# Substitutions in an antibody Fv against a Pseudomonas japonica DUF4926 protein

The target was a DUF4926 domain-containing protein from Pseudomonas japonica.

Target sequence: MFKEYDVVVAVNSLSDQVFPGCTGVVLLCLDSDHYEVEFVDGDGESLEVLTVSEAALELKEDSGQS

Starting design: VH: EVQLLESGPGLVKPSQTLSLTCTVSGGSVSDEFIRWSWIRQHPGKGLEWIGYIRRSGSTNYNPSLKSRVAMSVDTSKNQFSLTLSSVTAADTAVYYCARRVGLAAPFEIWGQGTLVTVSS VL: DIQMTQSPSSLSASVGDRVTIACRASQSVSHYLNWYQQKPGKAPKLLIYAASRLESGVPSRFSGSGSGTDFTLTISSVRPEDFATYFCQQSSSKTLTFGQGTKVDIK

A model of the two together, with the target as the first chain:
């Protein structure tokens, strides 16, 4: 399960702008399986904010929150 | 624990450039997702967002100020900075640095603020 | 720019009273609405984010509600330490804007 502000990576194509390997940050934990995630490009500019399932994400960097 | 501290001159003469620095401790200015932000509060009034900078140097400025604002990041000193050119008395305010993670996120961490007075 | 209008501009309440503060956005901000508390001489402190989510360490007597354009901050039973000015702030658009503030006097 992910936490708010975890850094994550898309493991599937989620839109025409968000492909596998795209980095994002968890903004909200909507329930145990779904998250609101902001995906960014290599310069850190926002690509999209998407609601995605846990299965579509992989943890890149723990936020350090409990 | 991340902490932010503003520093710079408390008094600036009209038409000069205001320069402020925010020192980050307990975290890194090189964090990929953080929007390192400046907000000001005019005496007896509300808050005005000035803009943000990211570790890459990418910026987003309040359109009302963008012709006079510049920001920078110094990774070697773990600092980010604000300059505001051609100041007038209207630029007198308490200036805060702040941190937000993500575009739609709140400002979860603020510095203590520093008063800058523009007066001759 | 999205204009944020708070009401009232100020109020007085007795300890134990329920206090409500309204915030209205000039266009929809969805749920991207935050509330801050500011005490004299101090920086603002985050209370509520995403309209209704309580920031860690904030007392449960604080709550937020609303979506779109109309939002409310509620203090269920005001305590003496709640004397402060409260600001709403939208983070929906590229240009971030704050409400003008609501001063709460406790007496």
């Amino acid at each position: 399960m992910f936490k708010e502000y975890d850094v994550v990576v898309a493991v599937n194509s989620l839109s025409d702008q968000v492909f596998p390997g795209c980095t994002g940050v968890v903004l909200l934990c909507l329930d145990s399986d779904h998250y609101e995630v902001e995906f960014v490009d290599g310069d850190g500019e926002s690509l999209e904010v998407l609601t995605v399932s846990e299965a579509a994400l992989e943890l890149k960097e723990d936020s350090g929150q409990s | 624990e991340v902490q932010l501290l503003e520093s710079g001159p408390g008094l600036v003469k009209p038409s000069q450039t205001l320069s402020l620095t925010c020192t980050v401790s307990g975290g890194s200015v090189s964090d990929e997702f953080i929007r390192w932000s400046w907000i000001r509060q005019h005496p007896g009034k509300g808050l005005e967002w000035i803009g943000y900078i990211r570790r890459s140097g990418s910026t987003n400025y309040n359109p009302s100020l963008k012709s006079r604002v510049a920001m920078s990041v110094d990774t070697s000193k773990n600092q980010f900075s604000l300059t505001l050119s051609s100041v007038t008395a209207a630029d007198t305010a308490v200036y805060y640095c702040a941190r937000r993670v993500g575009l739609a996120a709140p400002f979860e961490i603020w510095g203590q603020g520093t008063l800058v007075t523009v007066s001759s | 720019d999205i204009q944020m209008t708070q009401s009232p501009s100020s109020l007085s309440a007795s300890v134990g009273d329920r206090v409500t503060i309204a915030c209205r956005a000039s266009q929809s901000v969805s749920h991207y609405l935050n509330w801050y508390q500011q005490k004299p001489g101090k920086a603002p402190k985050l209370l509520i984010y995403a309209a209704s989510r309580l920031e860690s360490g904030v007392p449960s007597r604080f709550s937020g509600s609303g979506s779109g354009t109309d939002f409310t901050l509620t203090i269920s039973s005001v305590r003496p330490e709640d004397f402060a000015t409260y600001f709403c702030q939208q983070s929906s658009s590229k240009t971030l804007t704050f409400g003008q503030g609501t001063k709460v006097d406790i007496k």

All structures and outcomes came from computational prediction, and none was measured in an assay. Numbering runs sequentially along each chain. H: and L: mark the binder's heavy and light chains, and unprefixed residues belong to the target.

The starting Fv lay across hydrophobic strands bordered by acidic residues. H:Phe33 covered Val7, Thr23, Gly24, Val25 and Val40, H:Val101 rested on Tyr5, and L:Tyr49, L:Ala50 and L:Arg53 surrounded Leu28. Salt bridges joined H:Arg35 to Glu38 and L:Arg53 to Glu4. Hydrogen bonds linked L:Tyr49 to Glu4, L:His31 and L:Tyr32 to Glu36, and the H:Leu103 backbone to Glu38. H:Arg54 and H:Ser58 held a target loop at Gly44 and Glu45.

Each variant was compared with the best design so far, its parent sequence.

## Variant 1

H:p.Glu32Asp + H:p.Ser56Leu left predicted affinity about level. The shorter acid in CDR-H1 lost a faint contact with Thr23, while leucine in CDR-H2 only grazed Asp43, as serine had. Both positions looked peripheral, and neither substitution was kept.

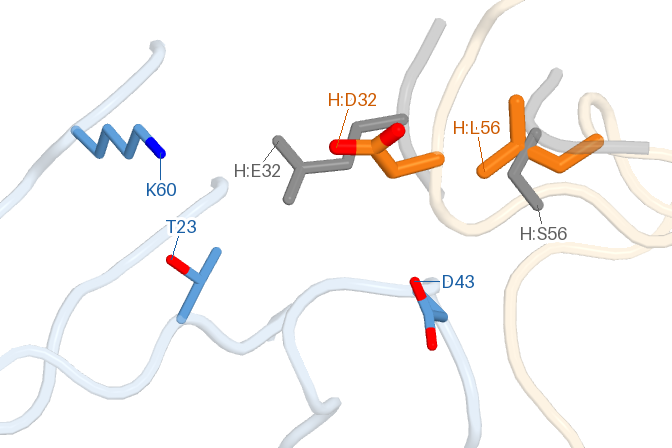
H:p.Glu32Asp + H:p.Ser56Leu near Thr23, Asp43 and Lys60, with old side chains gray, new ones orange and target residues blue. Only one of the repeated predictions is pictured each time, with dashes for its possible hydrogen bonds; the text follows the consensus of the predictions, so the two can differ.

## Variant 2

H:p.Val101Tyr + L:p.Tyr49Asn ranked worse. In the parent sequence, the CDR-H3 valine lay against Tyr5, and the framework tyrosine touched Leu28 and hydrogen-bonded to Glu4. The variant could not be placed reliably, so crowding by the new ring and insufficient reach from asparagine remained conjectures.

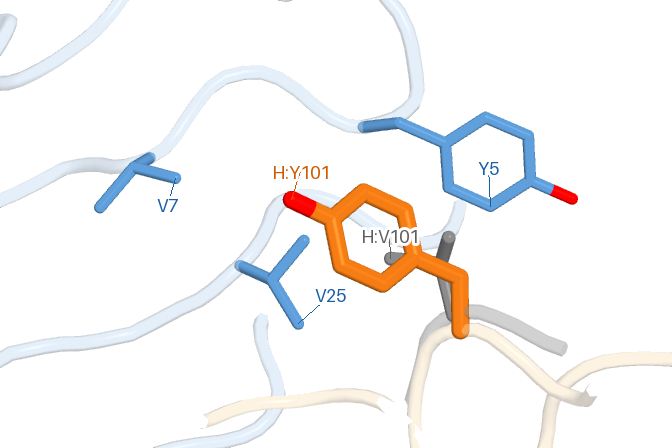
H:p.Val101Tyr beside target Tyr5, Val7 and Val25.

## Variant 3

With H:p.Val101Tyr + L:p.His31Trp, predicted affinity fell. The substitutions replaced the valine on Tyr5 and the CDR-L1 histidine bonded to Glu36, and the resulting pose was uncertain. Sharing H:Tyr101 with variant 2 suggested that a large ring fitted poorly there, although it was never tested alone.

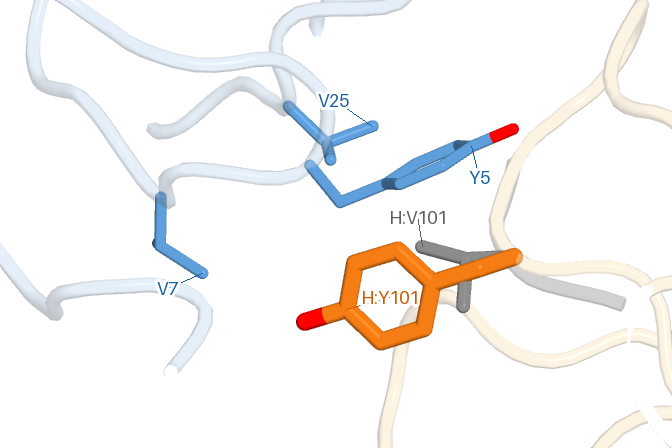
H:p.Val101Tyr with target Tyr5, Val7 and Val25.

## Variant 4

H:p.Asn60Tyr + L:p.Tyr32Trp came out ahead in the prediction. In CDR-L1, tryptophan gave up tyrosine's hydrogen bond to Glu36 but spread over Leu27, Leu28 and Glu36. Covering those leucines was the likelier benefit, since neither residue at H:60 engaged the target steadily. Both substitutions entered the parent sequence.

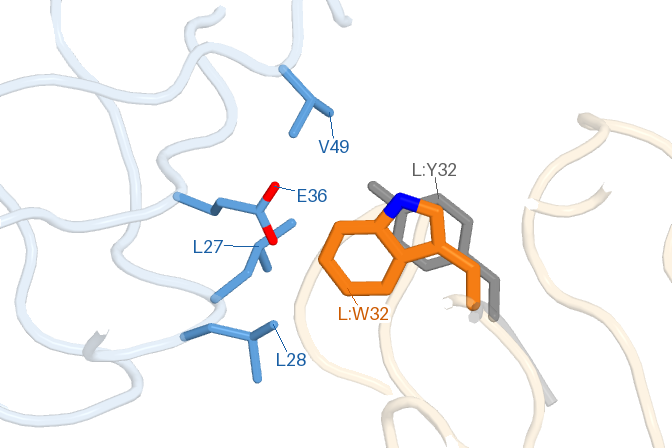
L:p.Tyr32Trp among target Leu27, Leu28, Glu36 and Val49.

## Variant 5

The modelled interface deteriorated sharply with H:p.Arg35Tyr + L:p.Tyr49Phe. The pair removed the CDR-H1 charge that paired with Glu38 and the hydroxyl that bonded to Glu4. No dependable arrangement emerged to show which loss mattered more.

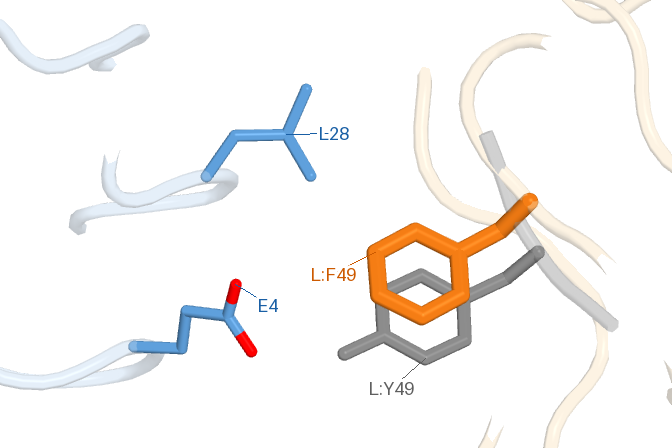
L:p.Tyr49Phe beside target Glu4 and Leu28.

## Variant 6

H:p.Arg35Trp + H:p.Pro106Arg ranked about the same and was not retained. Tryptophan lost the Glu38 salt bridge and only brushed Val40 and Gly44. In CDR-H3, where proline had hardly reached Tyr5, arginine formed a salt bridge with Glu4 and hydrogen bonds to Tyr5 and the Leu27 backbone. H:Glu108 also engaged Tyr5, so gains and losses may have cancelled.

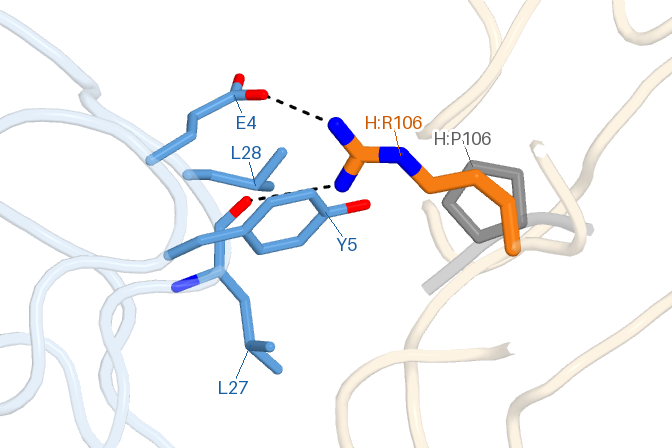
H:p.Pro106Arg near target Glu4, Tyr5, Leu27 and Leu28.

## Variant 7

H:p.Gly102Leu + L:p.Lys94Arg made the modelled interaction much stronger. Glycine in CDR-H3 had skimmed Leu27 and Glu38, whereas leucine settled onto Val25, Glu38 and Val40, plausibly burying more nonpolar surface. Arginine in CDR-L3 made a salt bridge to Glu45 that lysine had lacked.

Nearby, H:Phe33 left Val40 and H:Arg35 exchanged Glu38 for Ser46. New hydrogen bonds joined the H:Ala104 backbone to Glu38 and H:Glu108 to Tyr5. Both substitutions were carried forward.

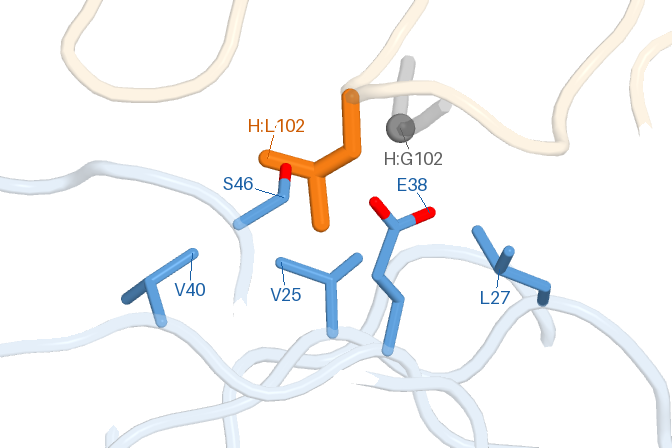
H:p.Gly102Leu among target Val25, Leu27, Glu38, Val40 and Ser46.

## Variant 8

Predicted affinity fell steeply with H:p.Arg54Asn + H:p.Leu102Gly. Asparagine kept the bond to the Asp43 backbone but reduced the Glu45 salt bridge to a hydrogen bond. Glycine surrendered leucine's packing, and H:Ala104 lost Glu38. H:Phe33 and H:Arg35 recovered their earlier contacts, evidently without making up the difference.

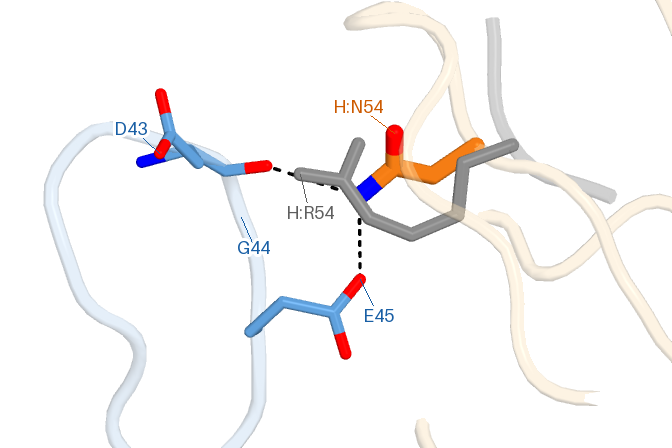
H:p.Arg54Asn beside target Asp43, Gly44 and Glu45.

## Variant 9

H:p.Arg35Ile + H:p.Pro106Arg came out behind in the prediction. H:Arg106 again reached Glu4 and Tyr5, but isoleucine lost the hydrogen bonds to Ser46 and the Gly44 backbone. H:Arg54 let go of Asp43 and Gly44, L:Trp32 left Leu27, and H:Glu32 approached the like-charged Glu61. These scattered costs may have outweighed the new salt bridge.

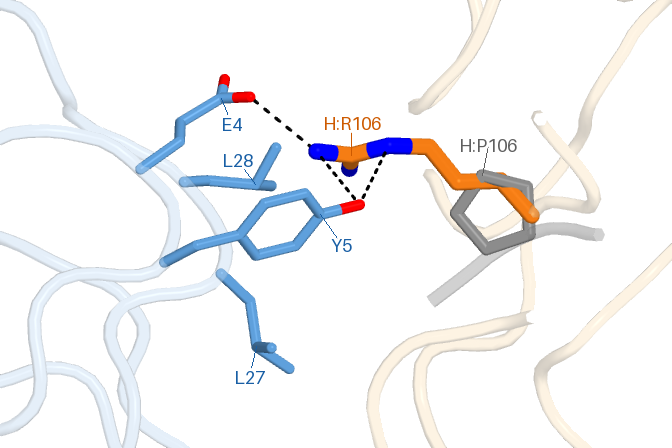
H:p.Pro106Arg with target Glu4, Tyr5, Leu27 and Leu28.

## Variant 10

H:p.Leu102Thr + L:p.Ala50Val ranked far worse. A shorter, polar residue replaced the leucine on Val25 and Val40, and a branched one replaced the alanine on Leu28. Lost hydrophobic cover or crowding was plausible, but the complex was too uncertain to confirm either.

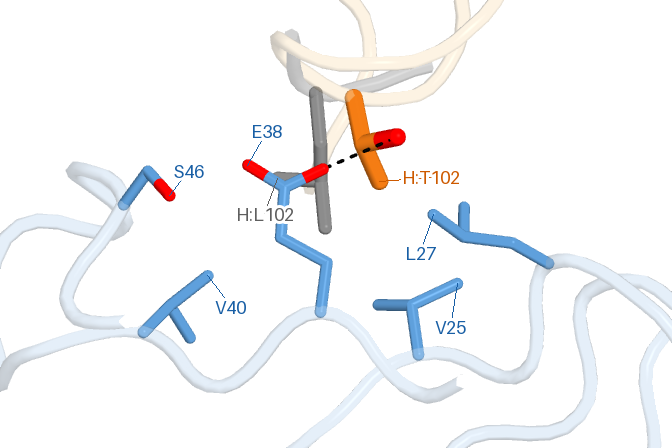
H:p.Leu102Thr near target Val25, Leu27, Glu38, Val40 and Ser46.

## Variant 11

With H:p.Leu102Gly + H:p.Leu103Gln, the modelled interaction became much weaker. Glutamine preserved the backbone bond to Glu38 and the contact with Ser46. Glycine, however, lost Val25 and Val40 and scarcely met Glu38, making the missing H:Leu102 side chain the likelier cause.

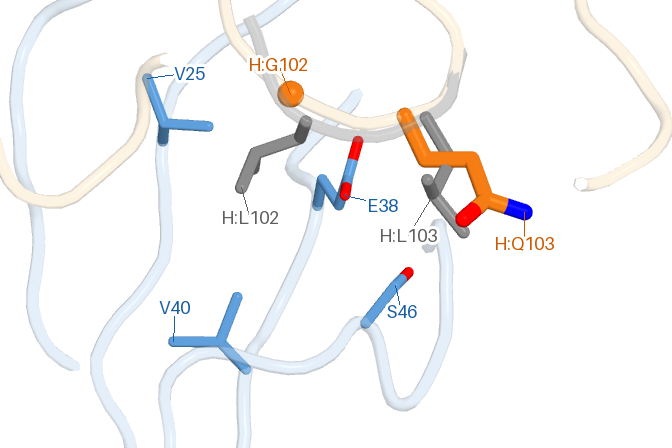
H:p.Leu102Gly + H:p.Leu103Gln with target Val25, Glu38, Val40 and Ser46.

## Variant 12

H:p.Ser58Tyr + L:p.Ala50Tyr lowered predicted affinity. H:Tyr58 leaned on Glu45 without serine's hydrogen bond, although H:Tyr52 supplied another. In CDR-L2, L:Tyr50 kept Leu28, reached Leu30 and hydrogen-bonded to Glu36. These apparently favorable contacts did not explain the decline.

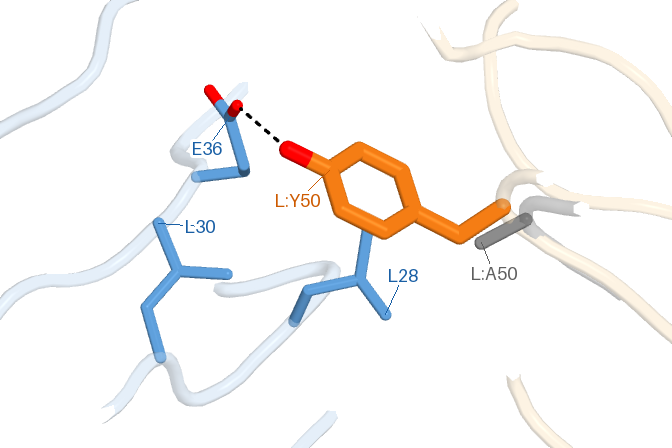
L:p.Ala50Tyr beside target Leu28, Leu30 and Glu36.

## Variant 13

The modelled interface deteriorated with H:p.Arg54Asn + H:p.Leu103Phe. Arginine's hold on Asp43, Gly44 and Glu45 shrank to hydrogen bonding with Glu45. Phenylalanine retained leucine's contacts and added packing against Glu38. Either the looser loop contact or the bulkier ring could have been responsible.

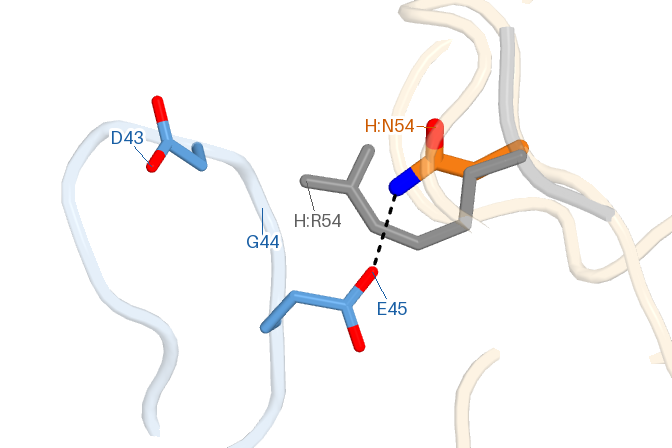
H:p.Arg54Asn near target Asp43, Gly44 and Glu45.

## Variant 14

H:p.Arg54Asp + L:p.Arg94Gly came out roughly even in the prediction, and the parent sequence stayed. Both salt bridges to Glu45 disappeared, and aspartate put a like charge beside it. The contacts did not account for this tolerance, which suggested that the bridges were dispensable and that variants 7, 8 and 13 owed more to their CDR-H3 substitutions.

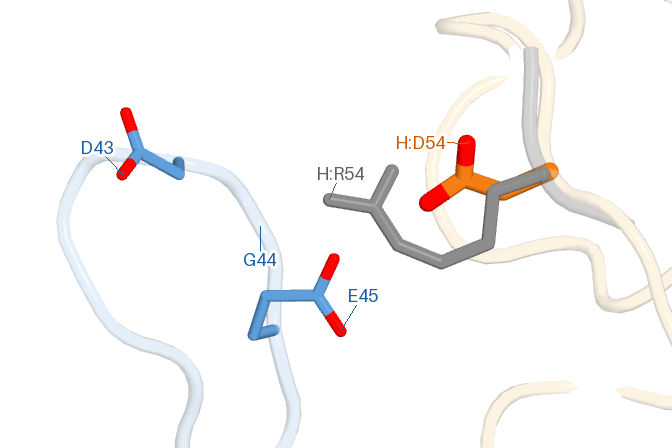
H:p.Arg54Asp with target Asp43, Gly44 and Glu45.

## Variant 15

H:p.Val101Pro + H:p.Glu108Gln ranked worse. Proline still lay against Tyr5, but glutamine lost glutamate's hydrogen bond and most of its contact with that residue. H:Leu102 also shifted from Val40 to Leu27. A poorer hydrogen-bond acceptor or a reshaped CDR-H3 could have contributed.

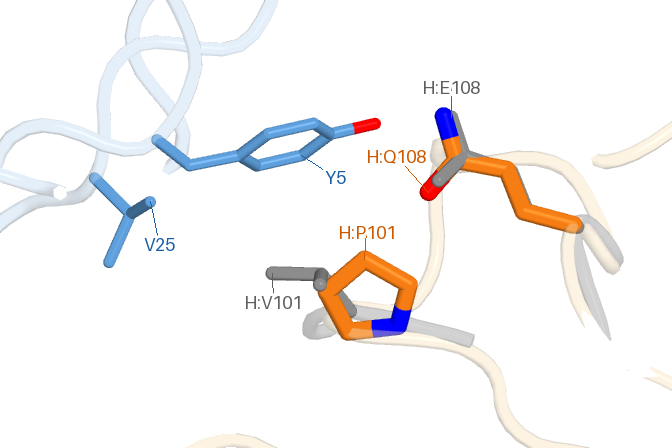
H:p.Val101Pro + H:p.Glu108Gln beside target Tyr5 and Val25.

## Variant 16

Predicted affinity rose with H:p.Arg35His + H:p.Arg100Ser, and both joined the parent sequence. Histidine dropped arginine's bonds to Gly44 and Ser46, while H:100 had no stable target contact before or after. Elsewhere, H:Tyr52 bonded to Glu45 and L:His31 packed against Glu36. The benefit therefore seemed indirect, perhaps from loops settling differently without the long, charged side chains.

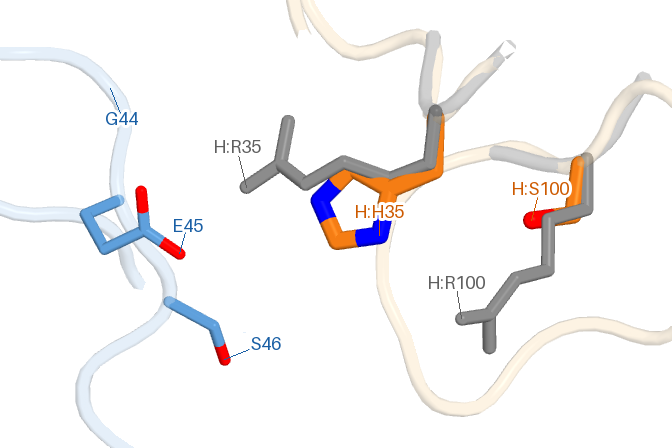
H:p.Arg35His + H:p.Arg100Ser with target Gly44, Glu45 and Ser46.

## Variant 17

H:p.Leu102Gly + L:p.Trp32Leu came out far behind in the prediction. It removed both the leucine on Val25, Glu38 and Val40 and the ring spanning Leu27, Leu28, Glu36 and Val49. No trustworthy pose resulted, consistent with reduced cover over both hydrophobic patches.

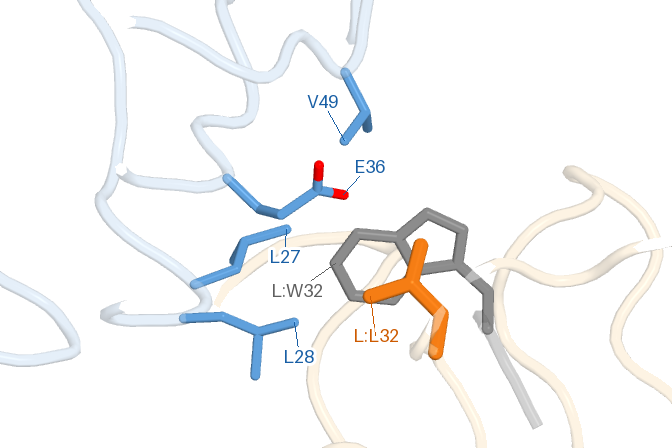
L:p.Trp32Leu among target Leu27, Leu28, Glu36 and Val49.

## Variant 18

H:p.Leu102Lys + L:p.Tyr49Phe greatly weakened the modelled interaction. Lysine kept leucine's packing partners and bonded to the Gly44 backbone, though bringing a charge near the valines may have been costly. Phenylalanine kept Leu28 but lost Glu4, and L:His31 lost its bond to Glu36. The two substitutions' effects could not be separated.

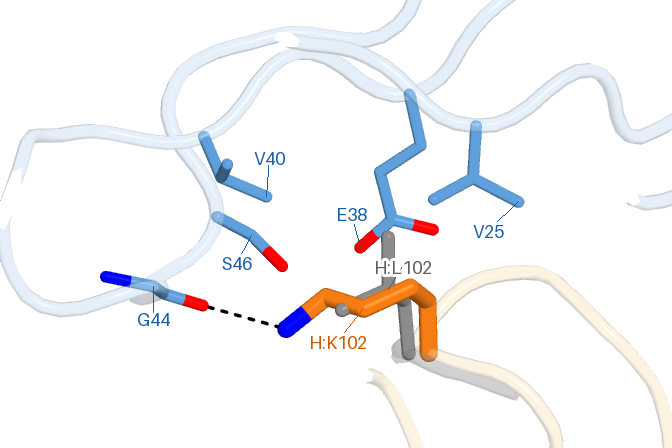
H:p.Leu102Lys near target Val25, Glu38, Val40, Gly44 and Ser46.

## The final design and what the target wants

Variant 16 was the overall best, ranking far better than the start with a confidently predicted interface. It carried H:p.Arg35His + H:p.Asn60Tyr + H:p.Arg100Ser + H:p.Gly102Leu + L:p.Tyr32Trp + L:p.Lys94Arg.

Final design: VH: EVQLLESGPGLVKPSQTLSLTCTVSGGSVSDEFIHWSWIRQHPGKGLEWIGYIRRSGSTYYNPSLKSRVAMSVDTSKNQFSLTLSSVTAADTAVYYCARSVLLAAPFEIWGQGTLVTVSS VL: DIQMTQSPSSLSASVGDRVTIACRASQSVSHWLNWYQQKPGKAPKLLIYAASRLESGVPSRFSGSGSGTDFTLTISSVRPEDFATYFCQQSSSRTLTFGQGTKVDIK

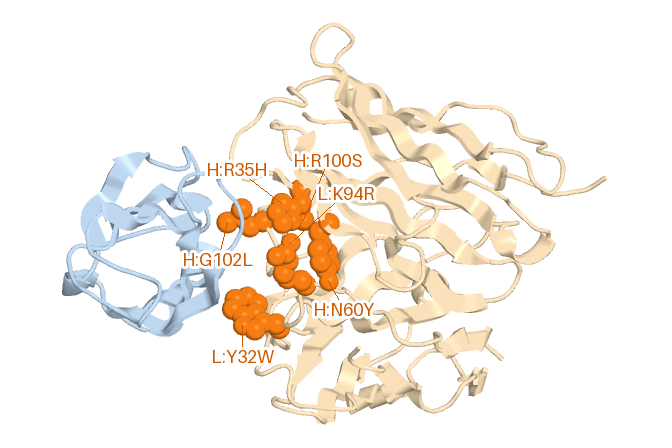
The whole final complex, with the target pale blue, the binder pale orange and side chains that differ from the start as orange spheres.

The predictions favored hydrophobic cover of the target's strands, although paired substitutions left each individual role an inference. The clearest preference was for leucine at H:102 over Val25 and Val40, next to the patch covered by H:Phe33. Every variant replacing it with glycine, threonine or lysine ranked far worse. A broad aromatic ring at L:32 also appeared to suit Leu27 and Leu28.

Around that core, the favored design used hydrogen bonds from L:Tyr49 to Glu4, L:His31 to Glu36, H:Glu108 to Tyr5, and the H:103 and H:104 backbone to Glu38. It kept compact residues at H:Val101, H:Ser58 and L:Ala50, and the predictions argued against enlarging these or removing the L:Tyr49 hydroxyl.

Despite the acidic surface, positive charge brought no consistent predicted gain. Variants adding H:Arg106 never ranked better, the Glu45 salt bridges appeared expendable, and the best design had shed the arginines at H:35 and H:100.